# A nanobody against a bacterial DUF433 protein

The surface that this nanobody covers on its target, a bacterial DUF433 domain-containing protein, is mostly helical. An alanine-rich helix carrying acidic side chains runs into a short loop, and neighbouring helices contribute glutamines on either side.

Target sequence: MSSAETTERVPIHTDADGVVRVASTRVTLDTIVAAFDAGATAEEIAQQYPSVALADVYSVITYYLRHQSDVCAYLQKRQQQAATVRQENERRFPPSGVRERLLARRR

Starting nanobody sequence: QVQLVESGGGLVQAGGSLRLSCAASGFTVSSNSAGWYRQAPGKQRELVAAILSNGYINYADFVKGRFTISRGNAKNTVYLQMNSLSVEDTAVYYCATVLRDESGNSRKGYWGQGTQVTVSS

This is the structural model for those sequences.
Amino acid sequence: MSSAETTERVPIHTDADGVVRVASTRVTLDTIVAAFDAGATAEEIAQQYPSVALADVYSVITYYLRHQSDVCAYLQKRQQQAATVRQENERRFPPSGVRERLLARRR
Amino acid sequence: QVQLVESGGGLVQAGGSLRLSCAASGFTVSSNSAGWYRQAPGKQRELVAAILSNGYINYADFVKGRFTISRGNAKNTVYLQMNSLSVEDTAVYYCATVLRDESGNSRKGYWGQGTQVTVSS
């Protein structure tokens, strides 16, 4: 009998914006990994994010431990992309600079 | 011998600010992950902010925009700058990390003793 080896899909998916989320929830891979690496147990994570089943938390942690380089690269890209969007918005619509310059030009 | 010692807690009025410090010994904060957790009376402990070894930062949804986690590598210290505090932020705040043991086969969590933050209305 050759059923000793099983393959289960990791309960993650990438949404249209490139964000990896857990199971059918809005909780991100980022959230689970950051909490785990900062000292939380899977049980504590599931308690804080109760929409995620404990089994799915463990599955995500296992995936992270087996793929640390790829997950860390993904998290870096996520952080860089968020910073780029903020910088572009601030360049186009700075809190005070753009408004002041527009008012000055109208004079 | 790994130690984490929190400081900087205290009593503060709503809208005020506090800066928490977590002095680390027995490991280097610059190359390891660390986090701030809190536990209010009768509630479960919850992550507030984390900074990973590669510099990635994550905040709990309730905290984003008001608090900032950072590392002072020269002082081997992790910080939590807390602004715009409200009564709901009243809790014991803990610093924590996860390190590999001597064998490299497991990860071990280390926690400080905690520092009390009390926000009055």

Residues are numbered sequentially along each chain, without an antibody numbering scheme. Every structure here is a prediction, and every effect on binding is a computed judgement of the modelled interface rather than a measurement.

At the start, the binder's CDR2 residues A50, L52 and N58 gather around target A34, while its Y56 reaches target D30, L75 and Q79. Binder S33, L52 and R107 meet target D37, and framework residues Y37 and L47 cover target A35, A38 and A40. Each candidate is made from the current lead, the best design so far, and compared with it.

## CDR2 and its neighbours on the helices

Is the binder replacement I57L bad news for binding? No, it is predicted to be neither good nor bad, and the starting design remains the current lead. Isoleucine and leucine at this CDR2 position both merely graze target Q79. Elsewhere, binder R107 trades its salt bridge with target D37 for a hydrogen bond to the backbone of target F36, with no evident net effect.

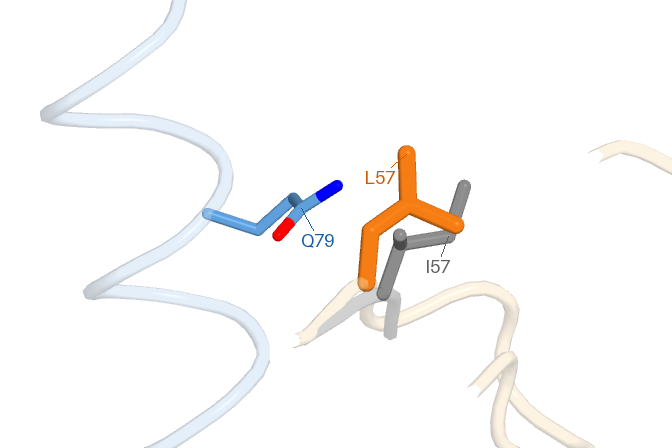
The I57L replacement beside target Q79, with the old side chain in gray, the new one in orange and the target in blue. Here and below, any dashes link polar atoms that lie close in one sampled model; the text follows the consensus of the predictions, so the two can differ.

How does the G55Q candidate fare against the current lead? It fares about equally in the prediction and is not kept. The CDR2 glycine lies at the fringe of target Q76 and Q79, and the glutamine forms a backbone hydrogen bond to Q79. The added side chain appears to have room but little to do.

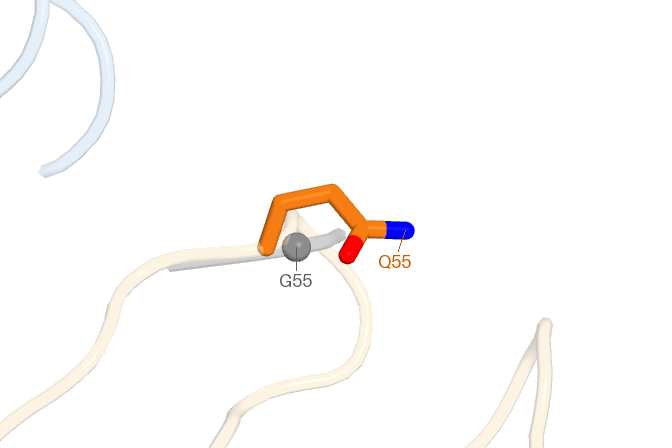
The G55Q replacement, with no target residue near enough to be drawn.

Is the L52E candidate a poorer binder than the current lead? Yes, it is predicted to be poorer, so leucine stays. Binder L52 rests against target A34 and D37. Glutamate loses the A34 contact and brings a negative charge close to D37, while binder V98 also comes away from target G39. Charge repulsion and lost nonpolar packing are the likely costs.

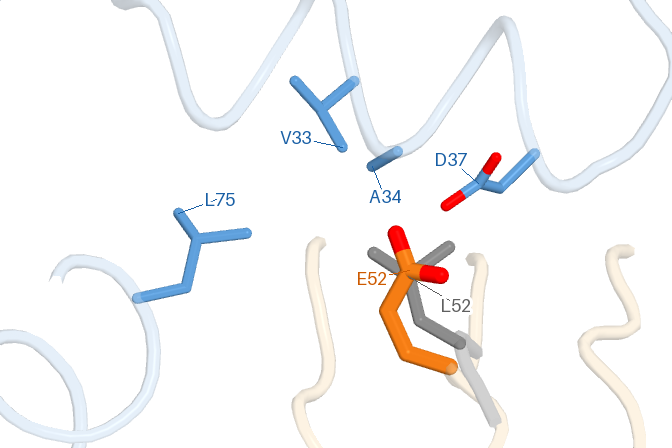
The L52E replacement among target V33, A34, D37 and L75.

Are S33R, N54H and R107W together bad news for binding? Yes, the prediction is very bad news, and the candidate is dropped. In the current lead, binder S33 in CDR1 lies against target D37, and N54 skims target C72 and Q76. Binder R107 in CDR3 leans on target F36 and forms a salt bridge with D37. Tryptophan cannot keep that charge pairing, but the candidate has no reliable placement on the target, and no single replacement can be blamed.

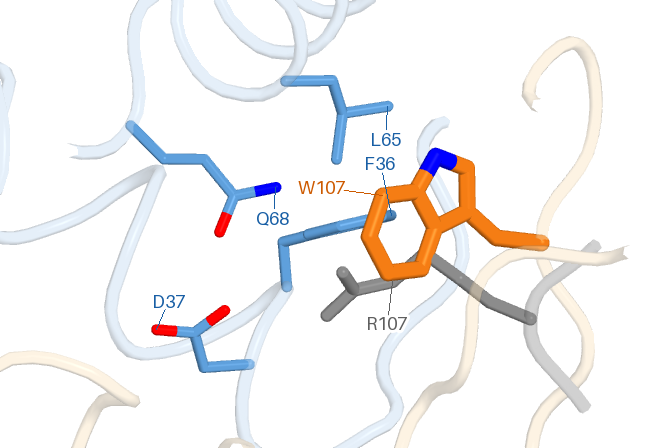
The R107W replacement with target F36, D37, L65 and Q68.

How does a candidate with G35I, N54L and Y56Q compare with the current lead? It is predicted to fare far worse and is discarded. Binder G35 only brushes target A38, and N54 is similarly peripheral, whereas Y56 hydrogen-bonds to target D30 and lies across D30, L75 and Q79. Losing that ring is a plausible cost, although the new contacts cannot be modelled with confidence and the other replacements may contribute.

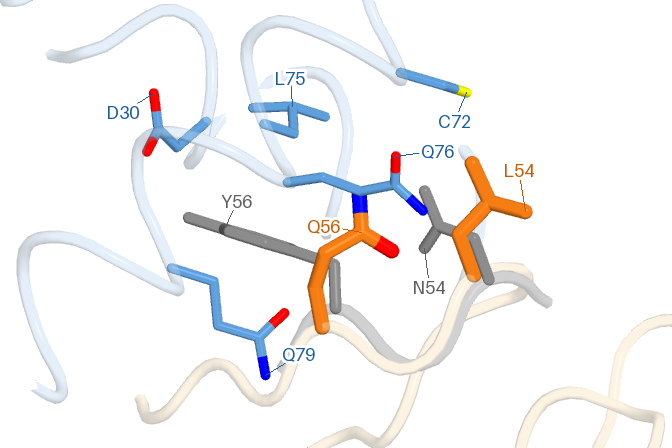
The Y56Q and N54L replacements with target D30, C72, L75, Q76 and Q79.

Do L52W, G55L and V98H make a poorer binder? Yes, a far poorer one by prediction, and none is kept. In the current lead, binder L52 contacts target A34 and D37, G55 is on the edge of target Q76 and Q79, and V98 sits against target G39. Every replacement adds bulk, so crowding is possible, but there is no trustworthy arrangement of the complex to show where.

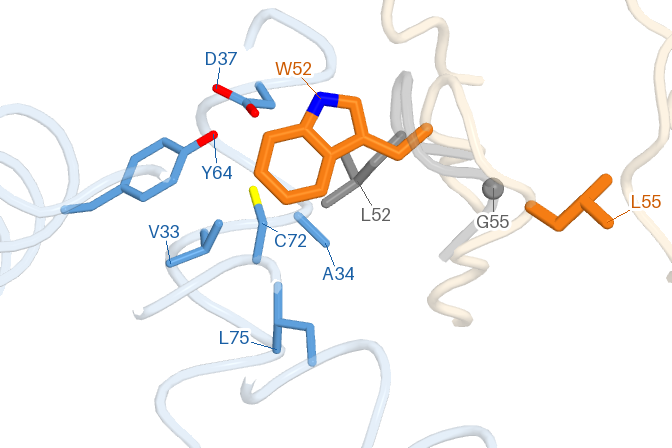
The L52W and G55L replacements, laid onto the earlier design's pose, with target V33, A34, D37, Y64, C72 and L75.

Does N58P spell trouble for binding? Yes, predicted binding is far worse, and the current lead stands. Proline touches target A34 just as asparagine does, and the binder even adds contacts from Y56 to target R78 and from V98 to target D37. The contacts therefore do not explain the loss. Proline restricts the backbone and removes its amide hydrogen, which may disturb this end of CDR2.

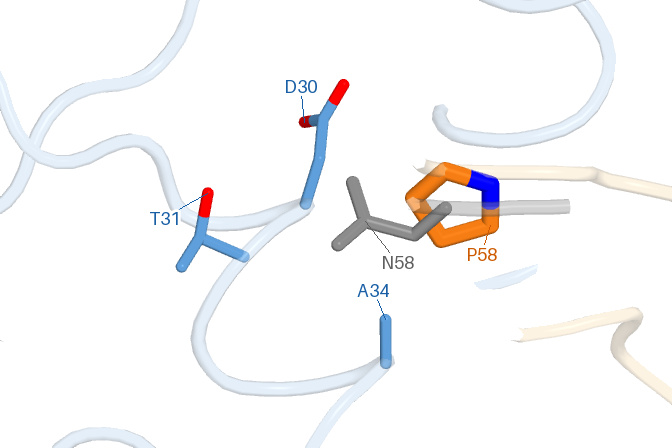
The N58P replacement beside target D30, T31 and A34.

How does the combination of A50M, N54Q and N58L fare? It is computed to fare far worse and is set aside. Binder A50 and N58 both meet target A34 in the current lead, while N54 hardly reaches target C72 and Q76. Methionine may be too long for the space that alanine fills, but the candidate's position on the target is uncertain and its replacements cannot be judged separately.

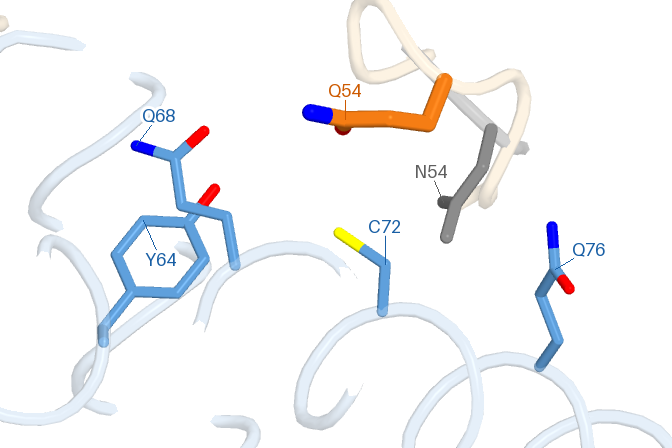
The N54Q replacement with target Y64, Q68, C72 and Q76.

Is the S33Y candidate a weaker binder than the current lead? Yes, it is expected to be far weaker, so serine stays. The small binder S33 sits directly against target D37, and with tyrosine there the complex has no dependable predicted arrangement. A shortage of room is a reasonable inference, and it also fits the earlier candidate containing S33R.

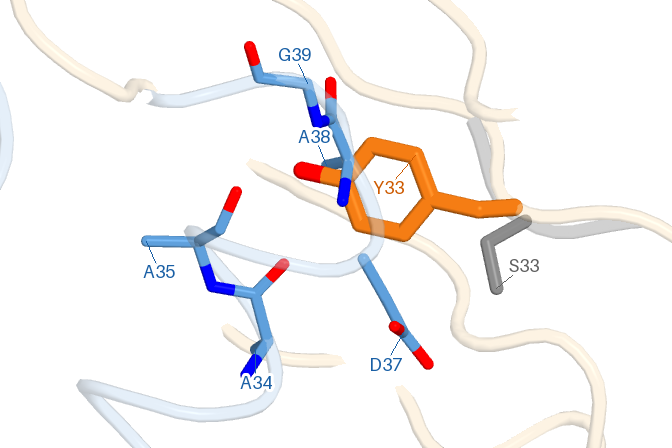
The S33Y replacement, laid onto the earlier design's pose, with target A34, A35, D37, A38 and G39.

Is Y56K bad news for the interface? Yes, predicted binding falls a long way, and tyrosine is retained. Binder Y56 combines a hydrogen bond to target D30 with broad contact over D30, L75 and Q79. Lysine could in principle pair with the aspartate, yet the candidate cannot be placed reliably. Taken with the candidate containing Y56Q, this suggests that a flexible polar side chain is a poor substitute for the ring.

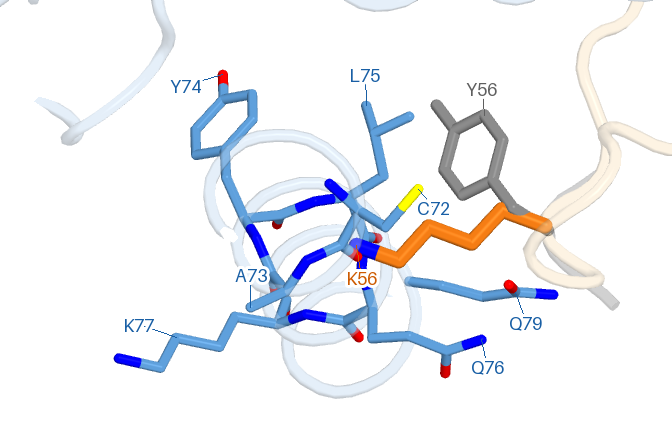
The Y56K replacement, laid onto the earlier design's pose, near target residues including C72, L75, Q76 and Q79.

How does G55R measure up to the current lead? It comes out about equal in the prediction and is not adopted. Like glutamine, arginine turns the glycine's marginal contact into a backbone hydrogen bond with target Q79. Binder R107 gains a hydrogen bond to the backbone of target F36, while binder L52 loses contact with target D37. Position 55 seems to tolerate long polar side chains without profiting from them.

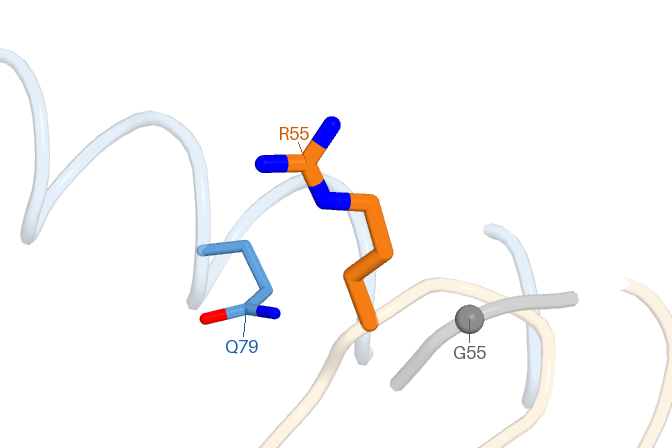
The G55R replacement beside target Q79.

## CDR3 and the end of the alanine-rich helix

Does V98I give a poorer binder? No, it gives an equivalent one by prediction, and valine stays. Valine in this CDR3 position rests on target G39, whereas isoleucine rests on target D37. Binder R107 again picks up a hydrogen bond to the backbone of target F36. The extra carbon appears to shift the contact without improving the fit.

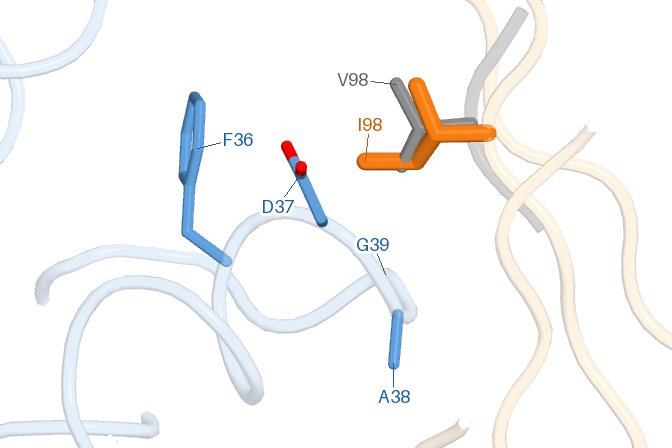
The V98I replacement with target F36, D37, A38 and G39.

Is G109S bad news for binding? No, the prediction is good news, and this candidate becomes the current lead. Binder G109 has no consistent contact with the target, while serine just reaches target G39. So light a touch hardly explains the gain. Serine may also steady CDR3, since it allows fewer backbone conformations than glycine.

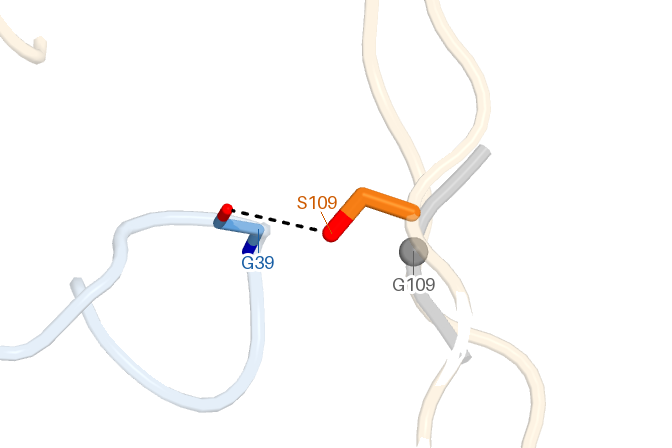
The G109S replacement beside target G39.

How do N54M, G55Y and A96W fare on top of the current lead? Together they are predicted to fare far worse, and none is carried forward. Binder N54 now has a backbone hydrogen bond to target Q76, while G55 grazes target Q79 and A96 grazes target A38. No credible pose emerges for the candidate. The larger side chains may not fit, but their individual effects are unknown.

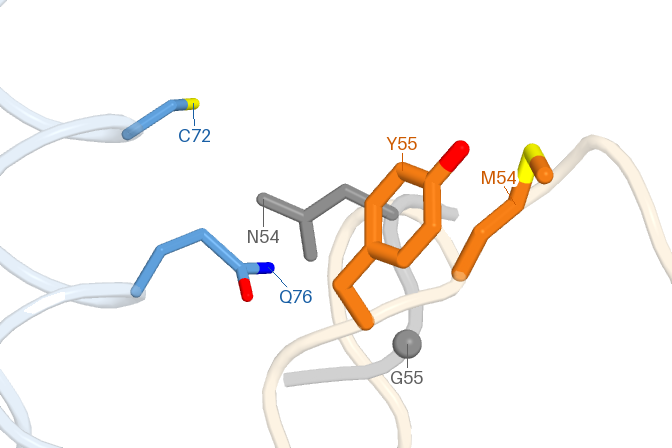
The G55Y and N54M replacements, laid onto the earlier design's pose, with target C72 and Q76.

Is the R100Y candidate a poorer binder than the current lead? No, it is modelled as equivalent, so the current lead is unchanged. Binder R100 forms a salt bridge with target D37. Tyrosine hydrogen-bonds to the same aspartate and also lies against target L65, and binder Y37 gains contact with target G39. These additions plausibly offset the lost charge pairing.

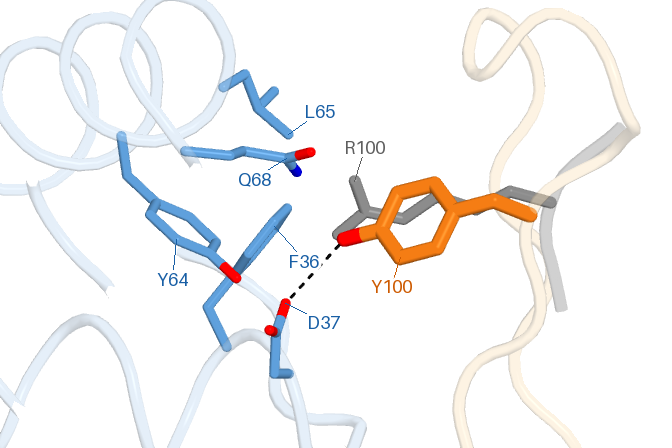
The R100Y replacement with target F36, D37, Y64, L65 and Q68.

## The face of the alanine-rich helix

Does A50S spell trouble for binding? Yes, predicted binding is far worse, and alanine is kept. Serine preserves the contact with target A34 and adds a hydrogen bond to its backbone, so the contacts alone do not account for the result. One possibility is that taking a hydroxyl out of water and into this snug, nonpolar spot costs more than the bond returns.

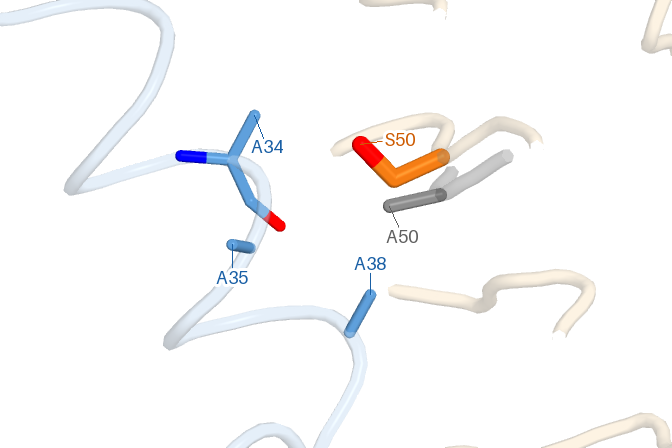
The A50S replacement with target A34, A35 and A38.

How does a candidate with the binder replacements A34M, G55N and R100Y fare? It is predicted to fare better and becomes the current lead, adding all three to G109S. Binder position 34, in CDR1, only skims target A38 before and after, as position 55 does target Q79. Binder position 100 gives up its salt bridge with target D37 for faint contact with target F36 and L65. These contacts do not explain the gain. R100Y alone is neutral, which points to the other replacements or to the combination.

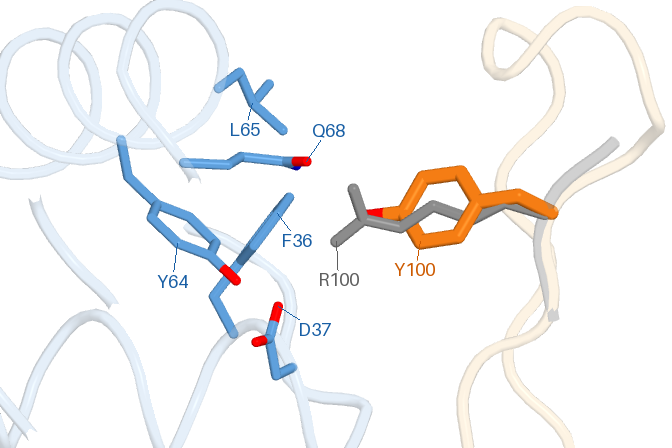
The R100Y replacement in this combination, with target F36, D37, Y64, L65 and Q68.

Is the N58Y candidate a poorer binder than the current lead? No, it is predicted to be a better one, and it takes over as the current lead. Asparagine contacts only target A34, whereas tyrosine spreads over target D30, T31 and A34 and hydrogen-bonds to T31. Binder L47 also settles against target A34, and binder S109 against target G39. In exchange, the binder loses the hydrogen bond from Y37 to the backbone of target A38, the salt bridge from R45 to target E44, and the contact from A50 to target A34. Wider coverage of the helix probably outweighs those losses.

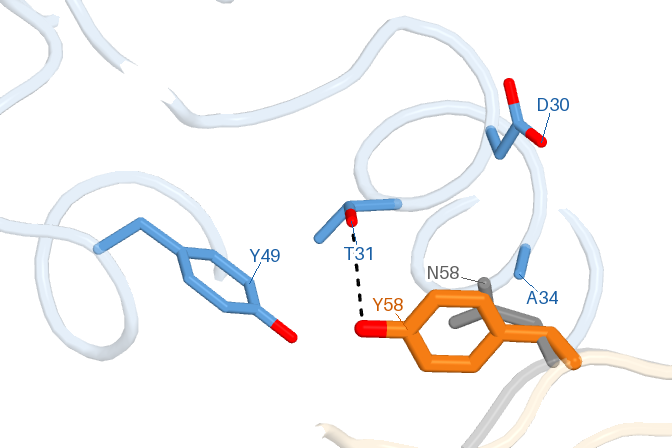
The N58Y replacement with target D30, T31, A34 and Y49.

## The whole interface

The best design overall carries A34M, G55N, N58Y, R100Y and G109S. It is predicted to bind far better than the starting nanobody, and its interface is modelled with confidence.

Final nanobody sequence: QVQLVESGGGLVQAGGSLRLSCAASGFTVSSNSMGWYRQAPGKQRELVAAILSNNYIYYADFVKGRFTISRGNAKNTVYLQMNSLSVEDTAVYYCATVLYDESGNSRKSYWGQGTQVTVSS

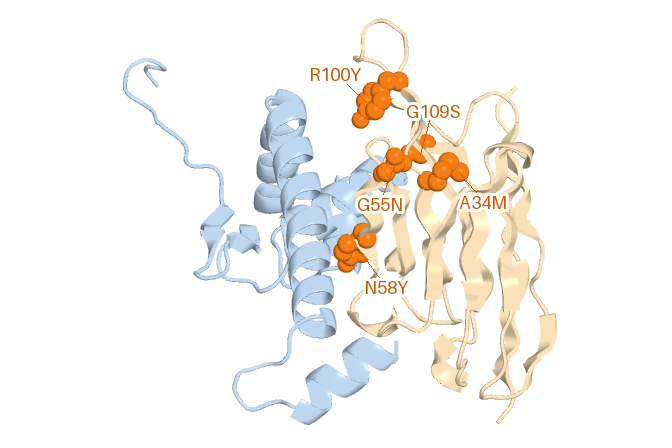
The final complex, with the target in pale blue, the binder in pale orange and the side chains that differ from the start as orange spheres.

The predictions favor tyrosines at binder positions 56 and 58, where the rings cover helical surface and the residues hydrogen-bond to target D30 and T31. Nearby, they favor a nonpolar leucine at binder position 52, alanine at 50 and a small residue at 33. Framework Y37 and L47 cover the target's alanines, although no candidate tests them.

In CDR3, the predictions favor serine over glycine at 109 and accept valine or isoleucine at 98. Binder S109 ends up hydrogen-bonded to the backbone of target G39, and R107 to that of target F36 and A40. Salt bridges to target D37 and E44 appear dispensable, and binder position 55 accepts several polar side chains.

On the binder, the choices to avoid are a negative charge at 52, bulk at 33, a hydroxyl at 50, proline at 58 and loss of the ring at 56. An extra hydrogen bond or contact does not by itself improve predicted binding, and this target seems to reward it only where the side chain also fits.